The binder covers a mostly helical face of a DUF86 domain-containing protein from Runella, where a strip of leucines and isoleucines runs between glutamates and a few basic side chains. It meets this surface with two helices and the loop that joins them.

Target sequence: MKSDLLYLEHIQGCLLTIIEYTEEVSLEQFMQQRMIQDACIRQFEVMGEATKRVSMELREKYPSIKWKQMAGFRDRLIHDYLNVDLDLVWNASKYTSISLLIEIEEVLRVEINNEQTN

Starting binder: DDDDDDEEEERGQRLIYRIIRKLFKELAEFRNDSSEEAEEKRAQIMAKLRGLASLAQAFKNGDNFEIIYKALEALLKAEEEED

Predicted starting complex, target first:
Amino acid sequence: MKSDLLYLEHIQGCLLTIIEYTEEVSLEQFMQQRMIQDACIRQFEVMGEATKRVSMELREKYPSIKWKQMAGFRDRLIHDYLNVDLDLVWNASKYTSISLLIEIEEVLRVEINNEQTN
Amino acid sequence: DDDDDDEEEERGQRLIYRIIRKLFKELAEFRNDSSEEAEEKRAQIMAKLRGLASLAQAFKNGDNFEIIYKALEALLKAEEEED
């Protein structure tokens, strides 16, 4: 659906931005740089909001993707407003983001191709 | 010994991530191109991304660095042949 493609593209943009933010960053640098930490968390927030707007029809079509976890991902990273699970933010930013983006790119490829049929 | 391995591991990780970012950006540049040639190129890029993601995970798991580096070199040579 066209609305779903928009939200999928927003998710894609967030994940690529996280990859760009962290590609030259070591774990040690990440733990010392609040600005990078906050930037990554913000992108996960935007990803979560975009995910909530993806239709249930699309989500059911791709059940291997962890849509519910993506939608609530910020809440998993932040236990309360002062306590951030920085190890989880790092692992999500550095590793999970790549696997999620691969999945989102595959969904985009299939769904854009379907819209161009007929 | 361990210190030298850490430096090479970080260099290898940065290279993997730079290639991953380049490939994702390339996918975005022709996302709406419906040609058969574009679909073949997307499939090749996706296969490379899956391989690179596996190498990134191997670094996270602390797997043998030399094996990971050899796999990266093989992936880069395959990319050159496809061009």

All structures and outcomes here come from computation, with nothing measured by experiment. Each design is built on, and compared with, the best one so far, which I call the reference. Mutations are always in the binder.

## Design 1

E10L+A28G+N32F+M46R is predicted to make binding much weaker. On the binder's second helix, M46 lies across target I102, E105 and E106. Arginine forms a salt bridge with E106 but gives up the rest and sits near the target's R109, which may repel it. In the loop, F32 reaches target I112 but loses the backbone hydrogen bond to Q116. The other two positions had little contact to lose.

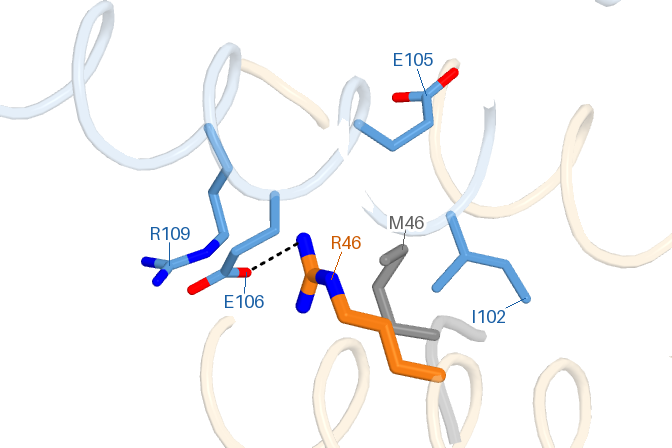
M46R beside target I102, E105, E106 and R109, with the old side chain gray, the new one orange and target residues blue. Each close-up shows one of several predicted models, with close polar atoms joined by dashes; a bond that most other predictions lack is treated as absent in the text.

## Design 2

With R14K+Y17T+F30I, predicted binding is weakened relative to the reference. Y17, on the first helix, spreads over target E23, K94 and I98 and hydrogen-bonds to the K94 backbone. The much shorter threonine reaches only E23. I suspect this is the main cost, since K14 still lies against target E24 and position 30 has no consistent contact either way.

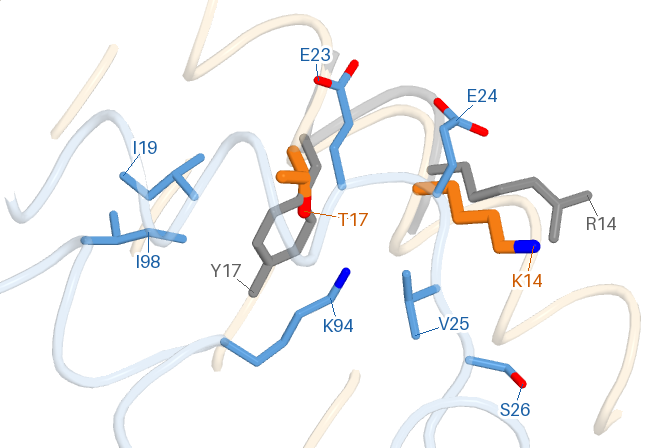
Y17T and R14K among target E23, E24, K94 and I98.

## Design 3

The computed effect of Y17T+E39K+K60A on binding is strongly unfavorable. T17 again lets go of target K94 and I98. On the second helix, E39K puts a positive charge where an acid paired with target R109, removing that salt bridge, and the bridge from binder R31 to target E105 also disappears. A60 still touches target Y95, so the other changes look more responsible.

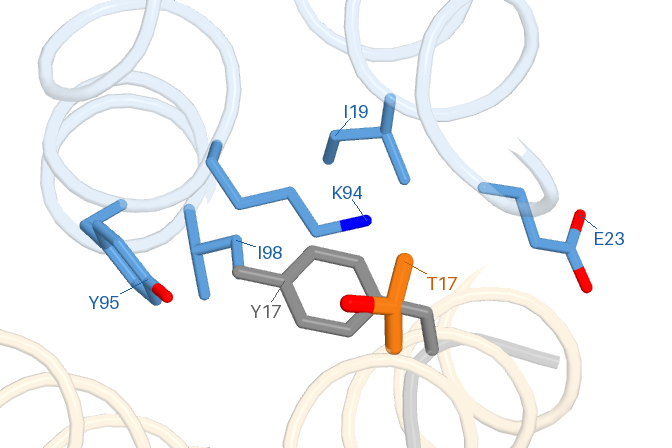
Y17T near target E23, K94, Y95 and I98.

## Design 4

From the modelling, I expect G12L+R21L+N32E to strengthen binding. On the first helix, leucine at 21 gives up a salt bridge to target E23 and the contact with I19, but reaches L16 while still resting on E20 and E23. It plausibly suits a patch made of a leucine and the aliphatic stems of glutamates. E32 keeps the backbone hydrogen bond to target Q116 and adds a further bond to it. L12 has no lasting target contact, though it could stabilize the helix. I cannot divide the credit, and all three mutations pass into the new reference.

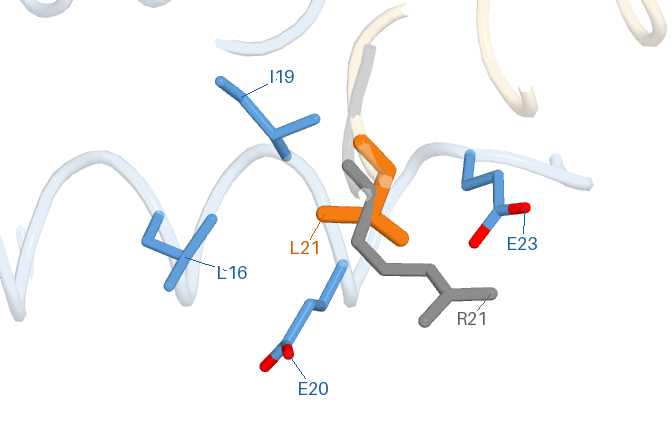
R21L against target L16, I19, E20 and E23.

## Design 5

E39T+R42D+M46N+A53V should, by the prediction, make binding far weaker. The model cannot place this binder with confidence, so I can only read the old contacts. E39 bonded to target R109 and N113, R42 leaned on R109, and M46 covered I102, E105 and E106. Shortening all three probably strips the second helix of much of its grip. A53 only grazed the target.

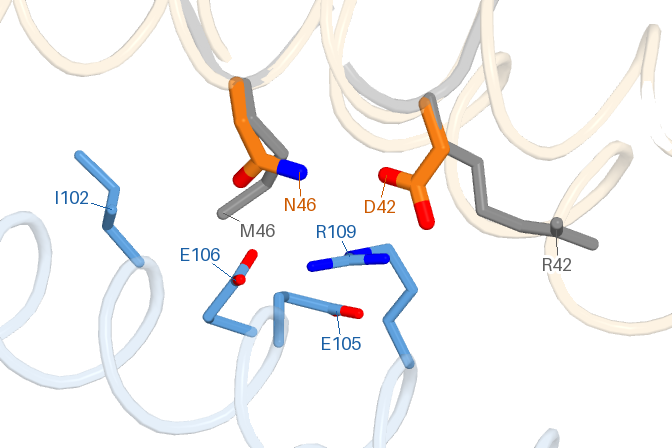
M46N and R42D laid onto the reference pose, beside target I102, E105, E106 and R109.

## Design 6

For Y17T+R31K+K60P, computed binding falls well below the reference. T17 once more keeps only target E23. In the loop, K31 stays on target I112 but switches its salt bridge from E105 to E9, and binder E32 loses a hydrogen bond to target Q116. P60 still meets target Y95, although proline lacks the backbone amide hydrogen that a helix needs and may distort it.

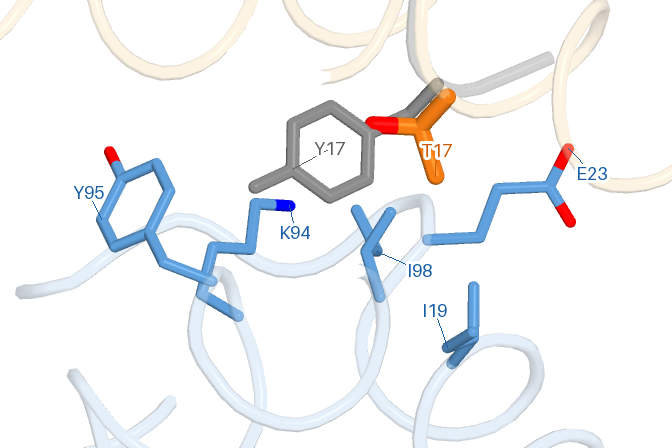
Y17T with target I19, E23, K94, Y95 and I98.

## Design 7

R14H+L21Q+A56Y has a markedly unfavorable effect on predicted binding. H14 loses the salt bridge to target E24, and Q21 exchanges packing on target L16 and E20 for I19 and a hydrogen bond to E23. Y56 does settle onto target Y95 and I98, but binder Y17 loses its bond to the target K94 backbone, perhaps displaced by the new ring. The salt bridge from binder K25 to target E20 goes too.

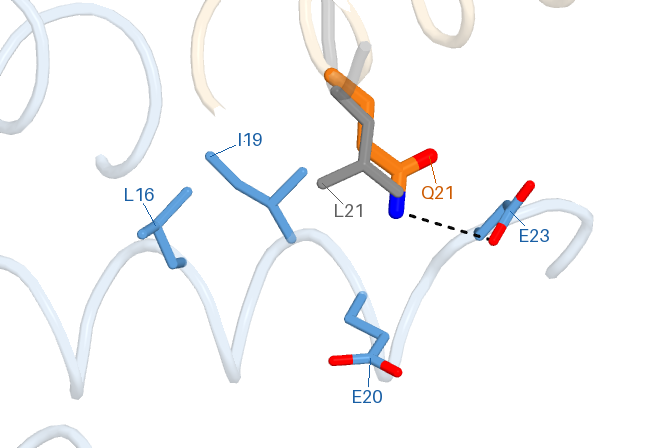
L21Q facing target L16, I19, E20 and E23.

## Design 8

I expect from the model that L21I+F24I+K60R weakens binding greatly. F24 sits at the center of the interface, touching target I19, I98, L101, I102 and E105. Isoleucine reaches only L16 and L101, while I21 shifts from target L16 to I19. Both new residues are hydrophobic, so shape and reach are the likelier problem. R60 keeps the contact with target Y95.

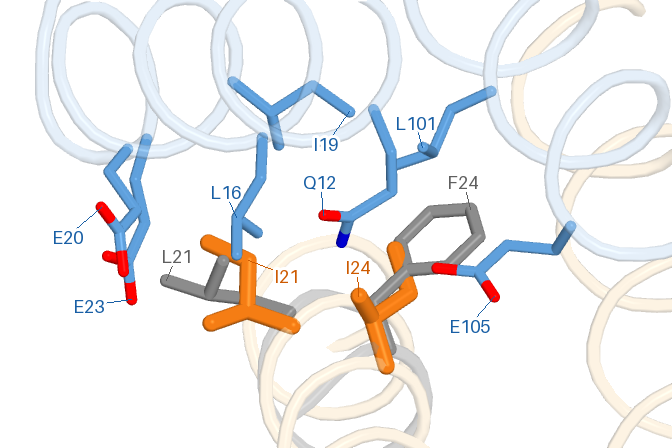
F24I and L21I among target L16, I19, E20, E23, L101 and E105.

## Design 9

L21R+R31Y+E39K+M46L is modelled as making binding much weaker. Restoring R21 recovers the salt bridge to target E23 at the expense of the L16 contact. Y31 cannot form the bridge to target E105, K39 loses the bonds to target R109 and N113, and L46 retains only target E106. With the loop and both helices affected, no single mutation can take the blame.

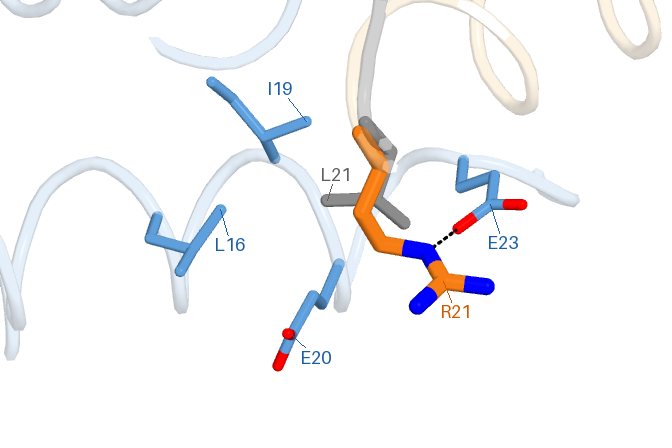
L21R next to target L16, I19, E20 and E23.

## Design 10

With F24L+E39D+M46W, predicted binding is far poorer than in the reference, and no reliable pose emerges. F24 and M46 had approached target I102 and E105 from opposite helices. Shrinking one and enlarging the other may spoil that shared fit, and D39 has less reach toward target R109, but there are no new contacts to check this against.

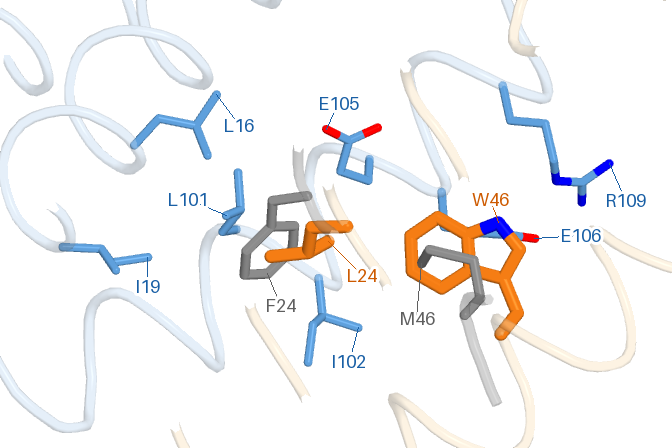
F24L and M46W near target I19, L101, I102, E105, E106 and R109.

## Design 11

The predicted effect of S34G+E39I+M46I+K60A on binding is unfavorable. I39 rests on target N113 but can neither hydrogen-bond to it nor pair with R109. I46 keeps target E105 and E106 and loses I102. Positions 34 and 60 keep their contacts, and binder R50 gains a salt bridge to target E103. The missing acid at 39 is my main suspect.

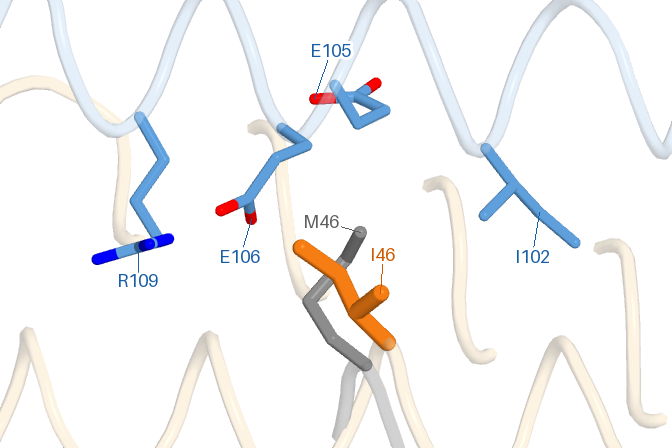
M46I alongside target I102, E105, E106 and R109.

## Design 12

My expectation from the model is that Q13E+R14K+R42F+N64D strengthens binding. R42 lay against target R109, one positive charge beside another. Phenylalanine removes that pairing and spreads over E105, E106 and R109, whose long stems can cradle a ring. Nearby, binder F30 now rests on R109, and both F30 and R31 form backbone hydrogen bonds with it.

Meanwhile, E13 loses the hydrogen bond to target Y95, K14 touches target E24 without the salt bridge, and D64 stays clear of the interface. R42F is the likeliest source of the gain, though it is not tested alone. All four mutations are carried into the new reference.

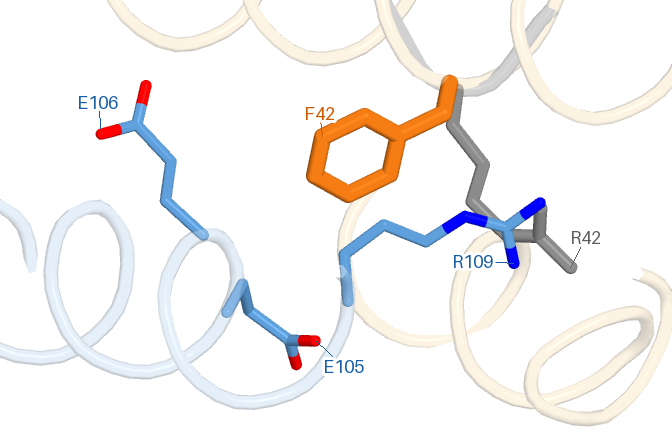
R42F over target E105, E106 and R109.

## Design 13

K14H+R18N+F42L+L49M is computed to make binding far weaker, and the complex has no dependable pose. The first two mutations remove the positive charges facing target E24, including the R18 salt bridge. The others replace the ring lying over target E105, E106 and R109 and alter a contact with I102. Either pair could be responsible.

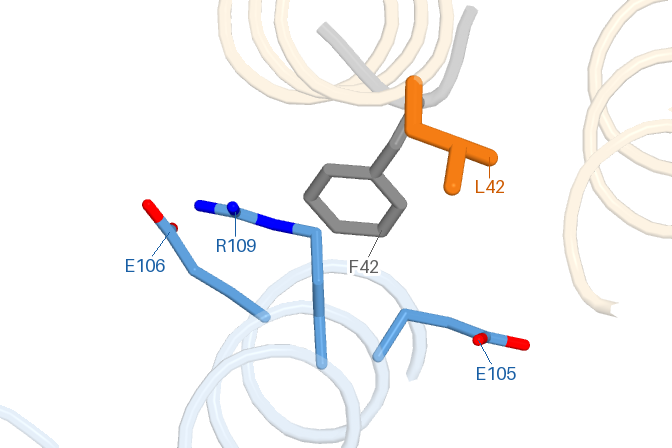
F42L by target E105, E106 and R109.

## Design 14

For K41R+M46I+A53H, predicted binding is about level with the reference, which stays as it is. I46 holds target I102 and E106 but leaves E105. H53, replacing a barely engaged alanine, rests on target I98 and hydrogen-bonds to the Y95 backbone, while R41 makes no sustained contact. Either isoleucine is tolerated at 46 or the histidine offsets a loss there.

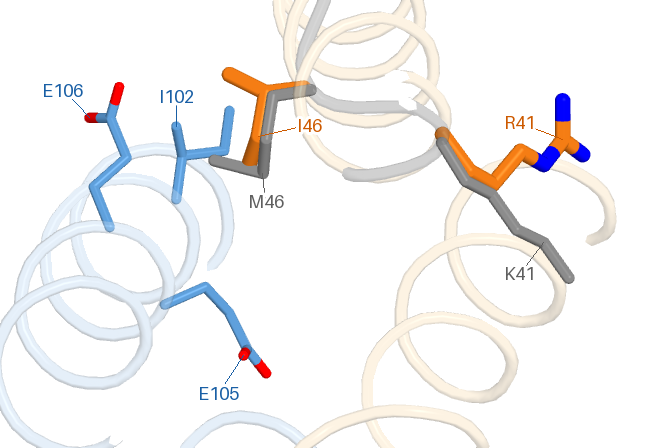
M46I and K41R, shown with target I102, E105 and E106.

## Design 15

The modelled effect of E32L+F42I+R50M on binding is severely unfavorable, and the binder's placement is uncertain. Leucine cannot make the side-chain hydrogen bond that E32 offered target Q116, and methionine cannot replace the R50 salt bridge to target E106. Isoleucine probably covers less of the target than F42 did. Removing the acid at 32 from beside target E9 is evidently not enough to compensate.

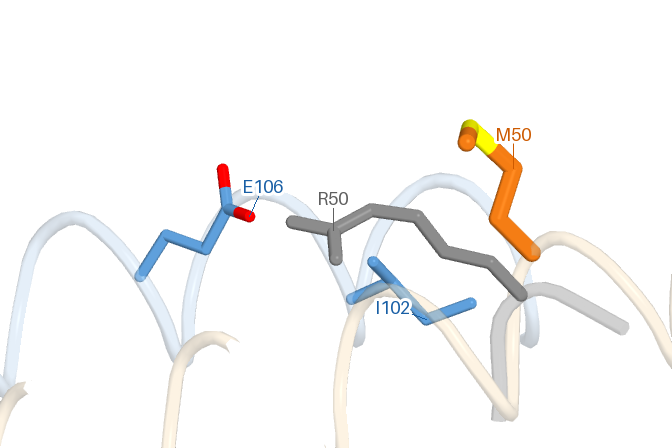
R50M laid onto the reference pose, near target I102 and E106.

## Design 16

Going by the prediction, F24Q+E32R+A38E+E39D weakens binding substantially. Q24 touches target L16, L101 and E105 but loses I19, I98 and I102, leaving a polar amide in a hydrophobic site. The other mutations look reasonable: R32 pairs with target E9, albeit with weaker hydrogen bonding to Q116, E38 makes a backbone hydrogen bond with target R109, and D39 keeps the bonds to R109 and N113. That points to the missing ring at 24.

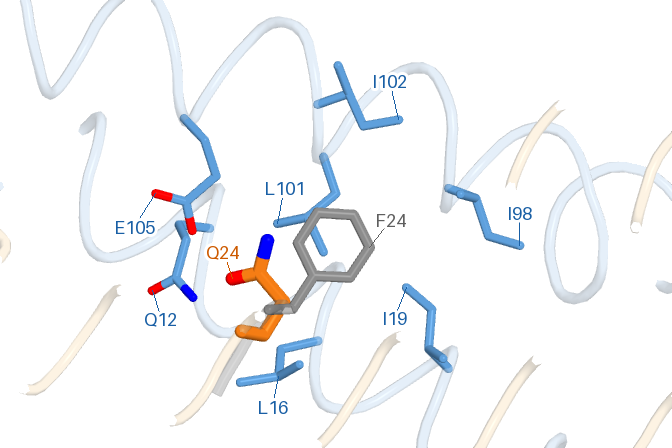
F24Q amid target L16, I19, I98, L101, I102 and E105.

## Design 17

With F24L+F42H+A56D, computed binding drops far below the reference. Like isoleucine before it, leucine at 24 reaches only target L16 and L101. H42 keeps target R109 but leaves E105 and E106. D56 meets target Y95, and, as with tyrosine at 56, binder Y17 loses its bond to the target K94 backbone. Reduced packing at both phenylalanine sites is the simplest reading.

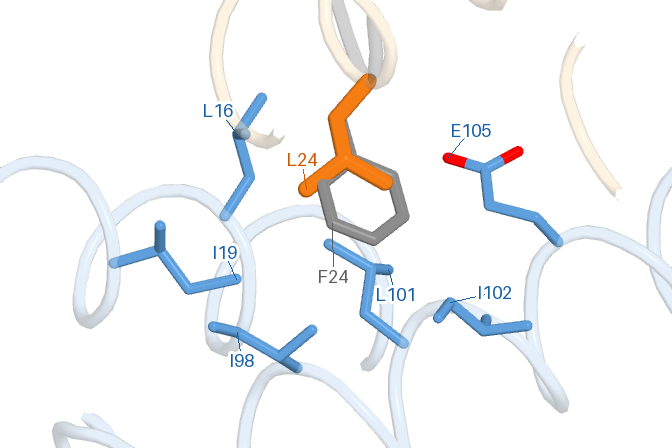
F24L with target L16, I19, I98, L101, I102 and E105.

## What the target asks of a binder

The best design overall is design 12, which carries G12L+Q13E+R14K+R21L+N32E+R42F+N64D. It has a confidently modelled interface and is predicted to bind far better than the starting binder.

Final binder: DDDDDDEEEERLEKLIYRIILKLFKELAEFREDSSEEAEEKFAQIMAKLRGLASLAQAFKNGDDFEIIYKALEALLKAEEEED

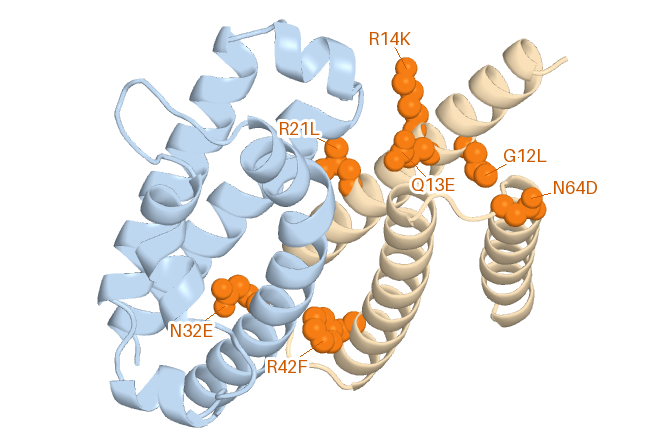
The final complex, with the target pale blue, the binder pale orange and side chains that differ from the start as orange spheres.

Because mutations always came in groups, each preference is an inference. The predictions favor broad aromatic side chains at three binder positions: F24 on the target's hydrophobic strip around I19, I98, L101 and I102; Y17 across target K94 and I98; and F42 over target E105, E106 and R109. Leucine suits position 21, facing target L16. Position 46 favors methionine against target I102, with isoleucine possibly acceptable, and binder I20 and L49 complete the hydrophobic cover.

Around this core, the predictions favor complementary charges. Binder R18, K25, R31 and R50 pair with target E24, E20, E105 and E106, respectively. An acid at binder position 39 meets target R109 and N113, and binder E32 anchors the loop to target Q116.

The models argue against replacing the three rings with smaller or more polar side chains, removing or reversing the charge at 39, placing arginine at 42 or 46 beside target R109, and trading close packing for an extra salt bridge or hydrogen bond.